Designing a minibinder for a Cellvibrionales globin

The target is a globin from Cellvibrionales.

Target sequence: MSRPQTPYEILGEDGIRRLCETFYGIMDRAPEARELRAMHGRDLSDITDRLTDYLVGWMGGPPRYAEKHGGVCLTEPHAPYHIGPKVTAQWLWCMERALEEIDASEDVREMLRVPFQRIAQAVQNRDTDDSPRDNPNIIAAG

Starting binder: PEFLRRLLRQVERAFQINQFFYFFVFFLFRRSRRGGEERERLRRMLRILERIDYILQRMMRFIQRRLRRQ

Co-folded model of the target and the binder:
């Protein structure tokens, strides 16, 4: 029996960085993600780096985010913001499109599908979509 | 509020650990033979991990609501 592989071992650090760059590129341009995009500031470079660092550790790699920020906190940075089902679905939509665009294998796409749903649901902090405020740091763990 | 934040971080750690087990079991599930007993056992393990995930998410959501009120 071969040793199980993590998504980090399959994608590599460069693959995860490309995933995050592609994710935010899709969010920036796709009308399907307009509400999610509106919660972010004009420049997406810092949040792209932060999501990359978070996902590297989350997918089984080195704890890049914890090394830079002294810890990992998924939900607390999102507490001031209204994160309802619509933007949660848009986040997942963008991530699915990003996986397709980087030509991630079916195995890694299926490996991540449910866990990405779980992390997005964990960040979701409202049952409704009445969100009067914008936030540039959504789902980037800080 | 510091106690609640500390508790939230511990639940989040458990959530992350559960996700690592999910990756492990899912990898084995994808490699198992369709229709076999091993595949069915792995499917049951995935369902258990999903239930634990659901419980942990509800705990996180409860703690988040308490912190928001404070």
């Amino acid at each position: 029996m071969s040793r199980p592989q993590t998504p980090y071992e399959i994608l590599g650090e460069d693959g995860i960085r490309r995933l995050c760059e592609t994710f935010y590129g899709i969010m920036d341009r796709a009308p399907e993600a307009r509400e999610l995009r509106a919660m972010h500031g004009r420049d997406l470079s810092d949040i792209t780096d932060r999501l990359t660092d978070y996902l590297v550790g989350w997918m089984g790699g080195p704890p890049r985010y914890a090394e830079k920020h002294g810890g990992v906190c998924l939900t607390e940075p999102h507490a001031p913001y209204h994160i309802g089902p619509k933007v949660t679905a848009q986040w997942l939509w963008c991530m699915e499109r990003a996986l397709e665009e980087i030509d991630a294998s079916e195995d890694v796409r299926e490996m991540l599908r449910v866990p990405f749903q779980r992390i997005a649901q964990a960040v979701q902090n409202r049952d409704t979509d009445d969100s009067p405020r914008d936030n540039p740091n959504i789902i980037a763990a800080g | 509020p510091e106690f609640l934040r500390r508790l939230l971080r511990q639940v989040e750690r458990a959530f992350q650990i559960n996700q690592f087990f999910y990756f492990f079991v899912f990898f084995l599930f994808r490699r198992s033979r369709r229709g076999g007993e091993e595949r069915e056992r792995l499917r049951r393990m995935l369902r258990i991990l999903e239930r634990i995930d659901y419980i942990l998410q509800r705990m996180m959501r409860f703690i988040q609501r308490r912190l928001r009120r404070q």

All structures and outcomes here are computed predictions, and none has been tested by experiment.

Problem: If F20L and F27Y go into the binder, is the modelled complex more or less stable?

Solution: More stable, and this mutant becomes the working design. In the binder's first helix, Phe20 rests on target Gly60, whereas Leu20 only grazes that region. Tyr27 keeps the old ring's contacts with target Pro4 and Gln5 but leaves Met111. Its hydroxyl may suit the loop there, though either mutation could account for the gain.

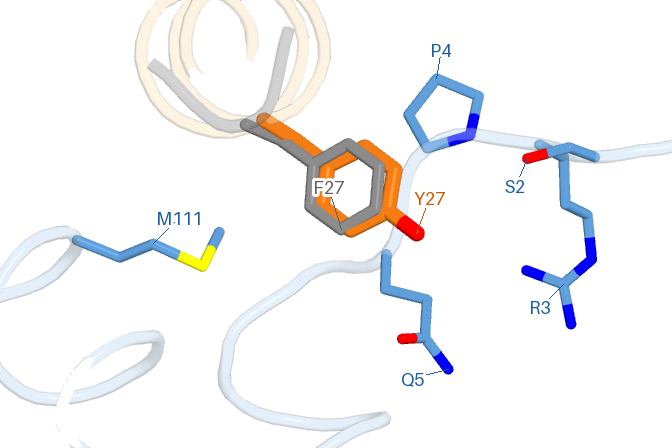
F27Y is shown with the old side chain in gray, the new one in orange and target residues, including Pro4, Gln5 and Met111, in blue. In every panel, a dashed line is a polar contact in that particular model; the text counts only contacts that most of the models share.

Problem: With Q16D and F24M, is predicted binding weaker or stronger?

Solution: Weaker, so both are dropped. In the first helix, Gln16 brushes target Trp58, while Asp16 finds no lasting partner. Phe24 lies against target Pro4 and Thr6, but Met24 keeps only Pro4. The cost may come from a charge near a nonpolar patch, the loss of a flat ring, or both.

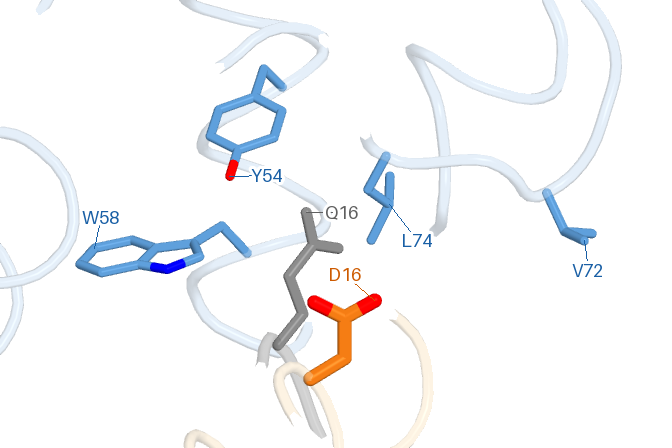
Q16D is shown with target Tyr54, Trp58, Val72 and Leu74.

Problem: Does M60F carry any predicted binding penalty?

Solution: None, and no bonus either, so Met60 stays. This second-helix methionine skims target Thr75 and Ala122, whereas phenylalanine settles on Val72 and the binder shifts. Binder Phe15 and Gln19 gain contacts with target Trp58 as binder Glu12 lets go of target Leu74, so gains and losses may cancel.

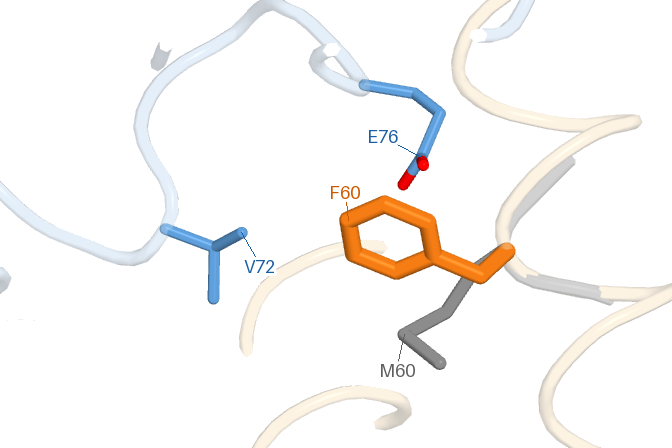
M60F is shown with target Val72 and Glu76, with the old binder laid onto the new pose.

Problem: Would E12R and Q19D hurt how this binder sticks to the target?

Solution: Yes, they are predicted to hurt badly, and neither is kept. In the first helix, Glu12 hydrogen-bonds to target Thr75 and the backbone of Leu74 and Thr75, while Gln19 lies against target Trp58 and Pro115. The mutant cannot be placed reliably on the target, so its contacts are unknown. Arginine probably cannot replace glutamate as a hydrogen-bond acceptor, and aspartate may fit poorly among nonpolar neighbours.

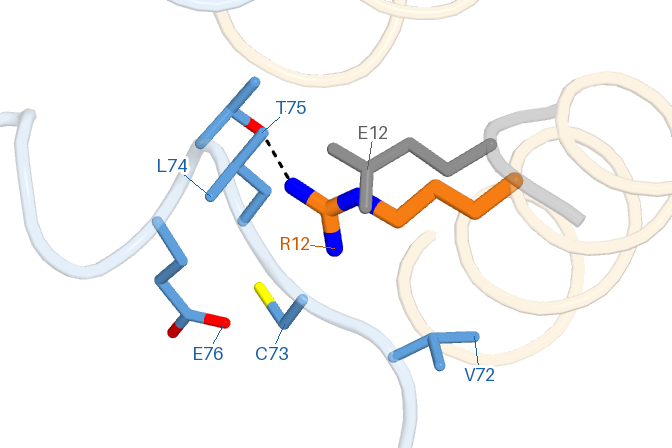
E12R is shown with target Leu74, Thr75 and their neighbours.

Problem: Are D53E and L67P likely to strengthen binding?

Solution: No, they are expected to weaken it, and the working design stands. In the second helix, Glu53 keeps aspartate's salt bridge to target Arg118 but no longer nestles against it, and Pro67 loses leucine's faint touch on target Glu76. The binder also shifts, parting its Glu12 from target Leu74. Proline disrupts helices, which makes it a plausible but unproven cause.

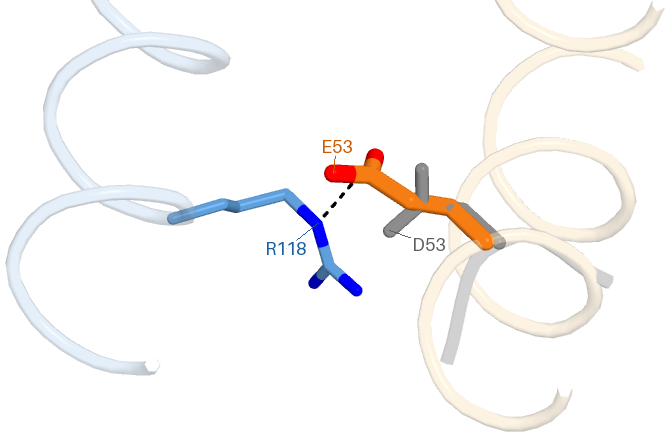
D53E is shown with target Arg118, with the old binder laid onto the new pose.

Problem: Should the D53S mutant bind worse than the working design?

Solution: No, it is predicted to bind better, and D53S is carried forward. Serine gives up the salt bridge but stays against target Arg118. Nearby, binder Glu50, Tyr54 and Met60 gain contacts with target Val114, Arg118 and Ala122, respectively. A smaller side chain may let the second helix sit more snugly, outweighing the lost charge pair.

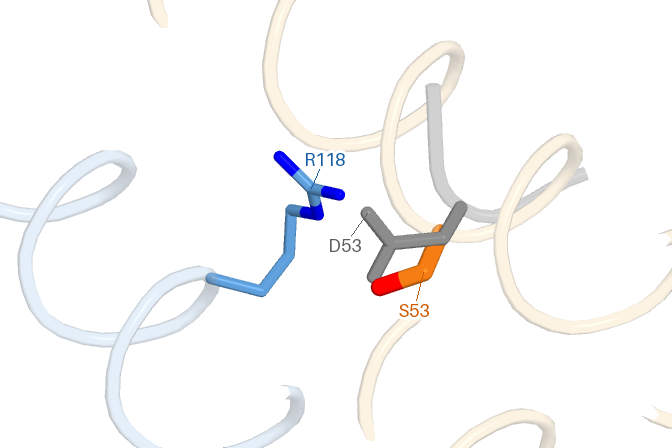
D53S is shown with target Arg118.

Problem: If F23Y goes into the binder, is the computed complex more or less stable?

Solution: Less stable, so Phe23 stays. This first-helix ring sits among target Pro7, Trp58, Met59, Met111, Leu112 and Pro115. Tyrosine hydrogen-bonds to the Trp58 backbone but loses the packing against Trp58 and Leu112, and binder Gln16 loses its own bond to that backbone. The hydrophobic pocket seems to accommodate a hydroxyl poorly.

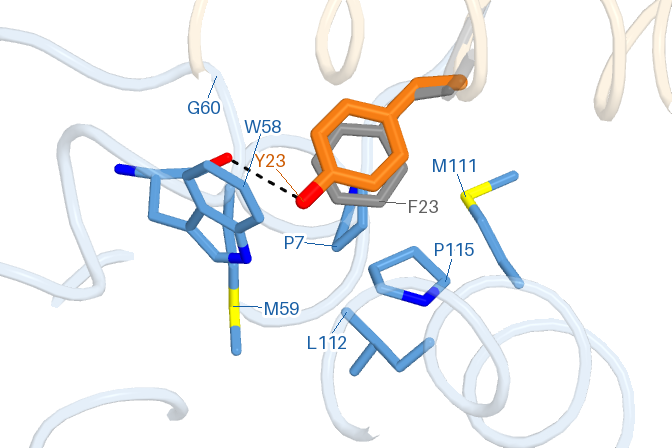
F23Y is shown with target residues including Pro7, Trp58, Met59, Met111, Leu112 and Pro115.

Problem: With F26L, is modelled binding weaker or stronger?

Solution: Much weaker, and the mutation is discarded. Phe26, in the first helix, spans target Glu110 and Met111, while leucine reaches only Met111. Binder Gln16 and Glu50 also lose hold of target Trp58 and Val114, respectively, suggesting that a poorer fit here loosens other parts of the interface.

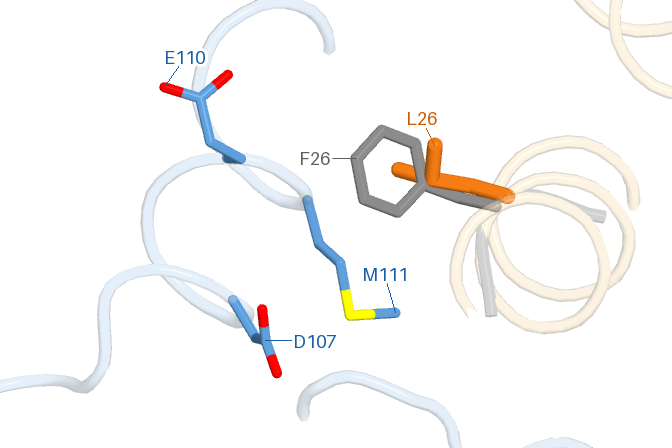
F26L is shown with target Asp107, Glu110 and Met111.

Problem: Does Q57W bring any computed binding penalty?

Solution: Yes, a large one, so it is not kept. Gln57, in the second helix, lies across target Arg118, Gln121 and Ala122. Tryptophan keeps the last two and bonds to the Gln121 backbone, but binder Arg61 loses its bond there, and both Trp57 and binder Tyr54 lack the earlier contacts with Arg118. The double ring may be too bulky for this spot.

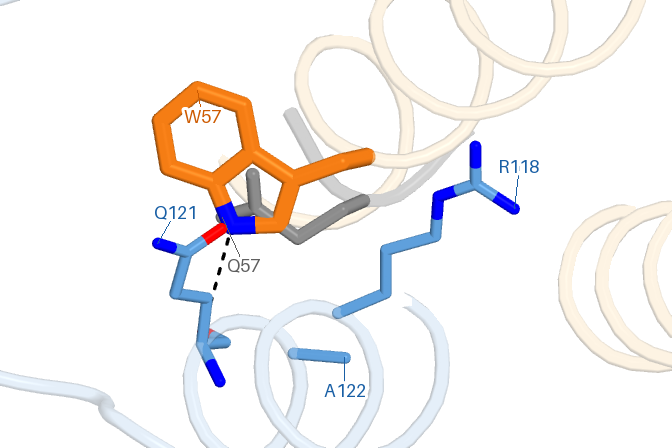
Q57W is shown with target Arg118, Gln121 and Ala122.

Problem: Would R30V and R68E hurt the binder's hold on the target?

Solution: Yes, they are predicted to hurt, and both arginines stay. In the first helix, Val30 cannot make arginine's salt bridge with target Asp107. At the end of the second, Glu68 removes a like-charge pairing with target Arg126 but hardly reaches it, giving up the packing without forming a bridge. Either loss could explain the result.

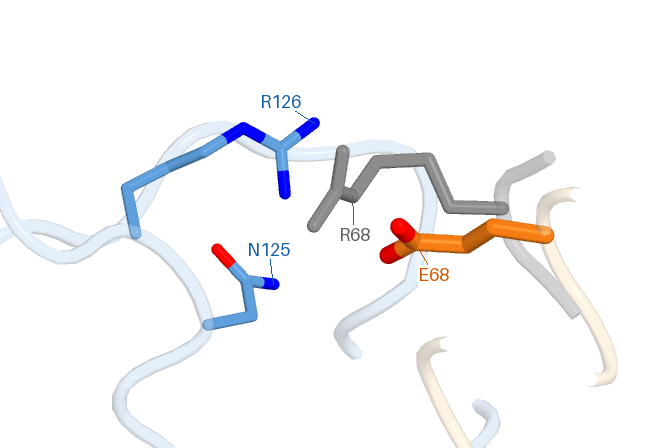
R68E is shown with target Asn125 and Arg126.

Problem: Is Q64M likely to strengthen binding?

Solution: Yes, that is the prediction, and Q64M joins the working design. Gln64, in the second helix, rests on target Thr75, while methionine covers both Thr75 and Glu76. Binder Leu8 and Met60 also close in on these two residues. A flexible nonpolar chain probably fits their carbon atoms better than an amide does.

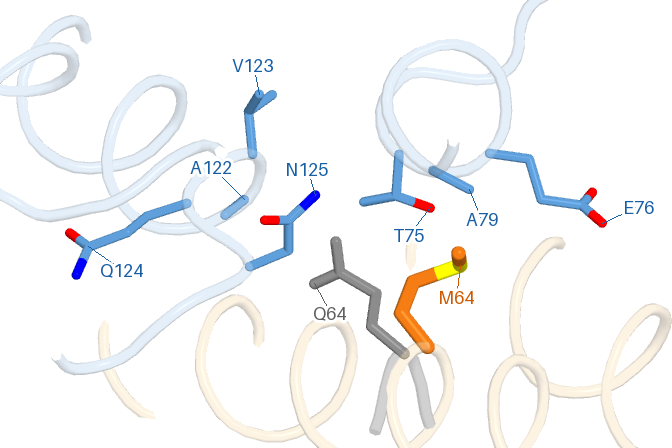
Q64M is shown with target residues including Thr75, Glu76 and Ala79.

Problem: Should the mutant with Q19T and Q57V bind worse than the working design?

Solution: No, it is expected to bind better, and both are carried forward. Thr19 keeps glutamine's contact with target Trp58 but loses Pro115. Gln57 by now rests only on target Gln121 and Ala122, and valine adds Arg118. Binder Phe15 also gains target Leu74. Given the tryptophan result, a compact side chain may suit position 57, although the two mutations' effects cannot be separated.

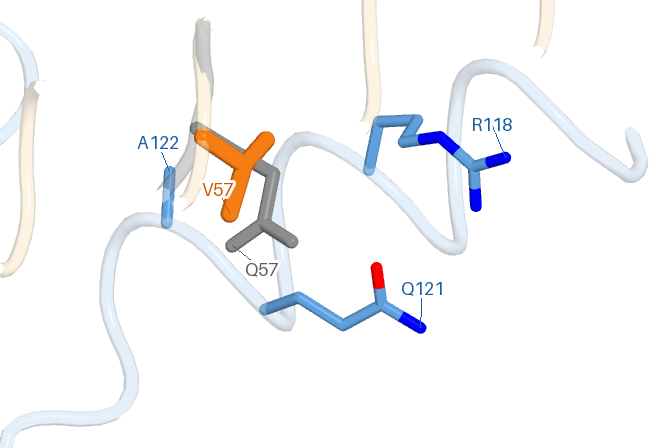
Q57V is shown with target Arg118, Gln121 and Ala122.

Problem: If R5V and L20N go into the binder, is the modelled complex more or less stable?

Solution: About equally stable, so the working design is unchanged. Early in the first helix, Val5 loses arginine's salt bridge and close contact with target Glu76. Asn20, like leucine, only grazes target Trp58. Neither position appears to bear much load.

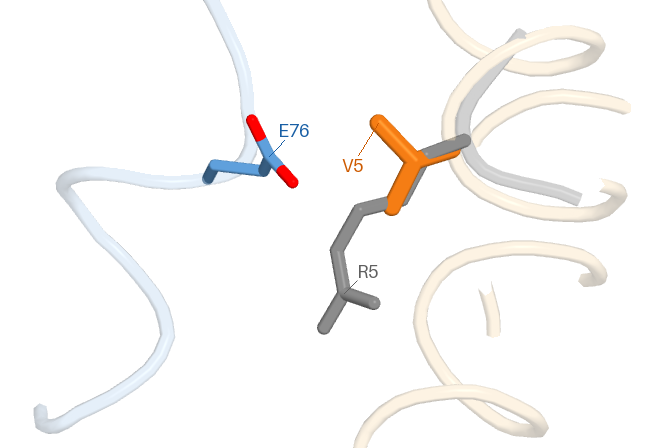
R5V is shown with target Glu76.

Problem: With E50L and L67V, is predicted binding weaker or stronger?

Solution: Weaker, and both are dropped. In the second helix, Leu50 touches target Val114 and bonds through its backbone to target Arg118, just as glutamate does. Val67, like leucine, only brushes target Glu76. The contacts do not explain this result.

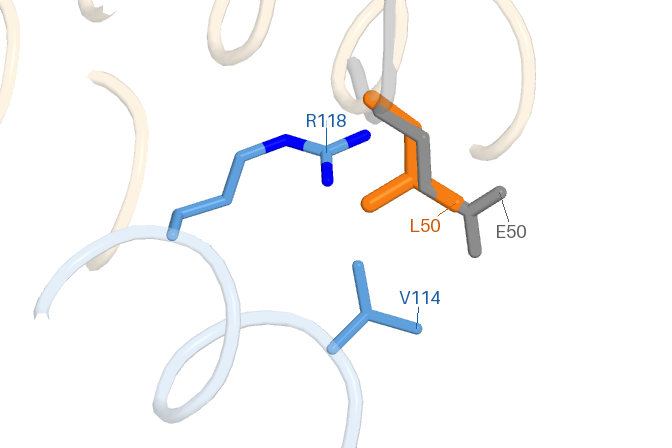
E50L is shown with target Val114 and Arg118.

Problem: Do R5Y and F26V carry any predicted binding penalty?

Solution: None, and no bonus either, so neither is adopted. Tyr5 lies against target Glu76 without the salt bridge. Val26 keeps phenylalanine's contacts with both target Glu110 and Met111, which leucine does not. Covering both may matter more than having a ring, though Tyr5 or new contacts elsewhere, such as binder Tyr22 on target Val114, could mask a cost.

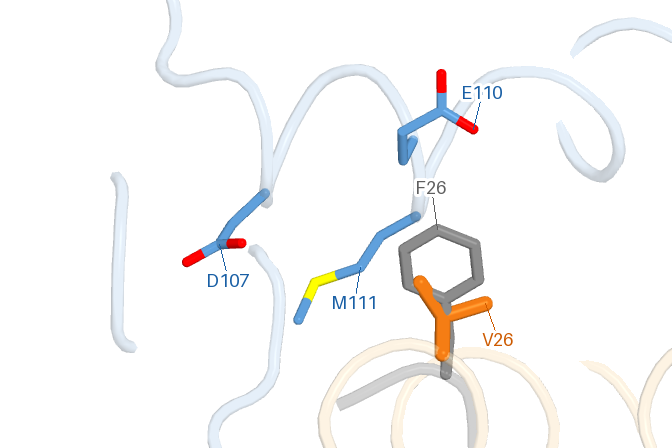
F26V is shown with target Asp107, Glu110 and Met111.

Problem: Would R9K hurt how this binder sticks to the target?

Solution: No, it is predicted to have no real effect, and Arg9 stays. This first-helix arginine forms a salt bridge with target Glu76, while lysine makes no lasting contact. The bridge seems dispensable, perhaps because binder Arg5 pairs with the same glutamate.

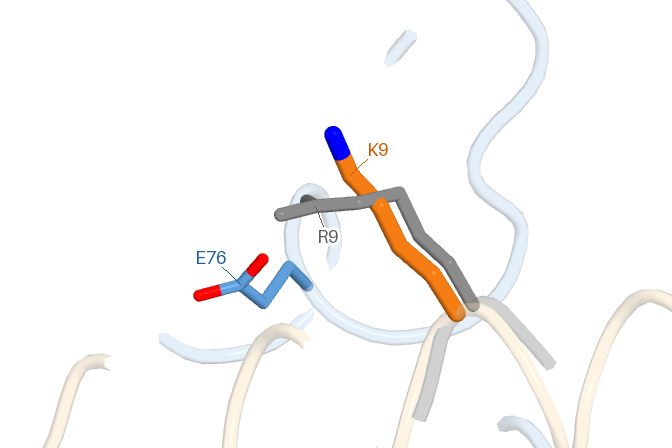
R9K is shown with target Glu76.

The best design overall carries Q19T, F20L, F27Y, D53S, Q57V and Q64M. It is predicted to bind far better than the starting binder, and its interface is modelled with confidence.

Final binder: PEFLRRLLRQVERAFQINTLFYFFVFYLFRRSRRGGEERERLRRMLRILERISYILVRMMRFIMRRLRRQ

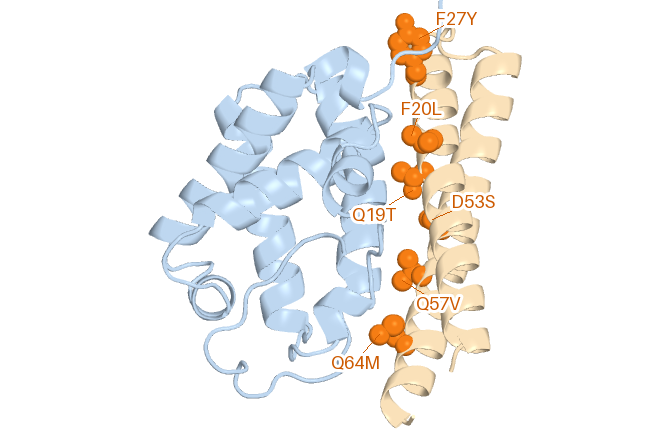
The whole final complex is shown with the target in pale blue, the binder in pale orange and the side chains that differ from the start as orange spheres.

Against this target, the predictions favor a first helix with phenylalanine at binder position 23, in the hydrophobic pocket around target Trp58, and a nonpolar side chain at 26 that covers target Glu110 and Met111. On the evidence of paired mutations, they also favor keeping binder Glu12 for its hydrogen bonds to target Leu74 and Thr75, and binder Arg30 for its bridge to target Asp107. Binder Thr19, Leu20 and Tyr27 arrive in improved mutants, but their separate contributions are unknown.

On the second helix, the predictions favor a small serine at 53 against target Arg118, methionine at 64 over target Thr75 and Glu76, and probably a compact residue such as valine at 57. Close fit seems to count for more than some salt bridges, since those from binder positions 5, 9 and 53 can each be lost without a predicted cost. The predictions disfavor tyrosine at 23, leucine at 26 and tryptophan at 57, and, less certainly, arginine at 12, aspartate at 16 or 19 and proline at 67.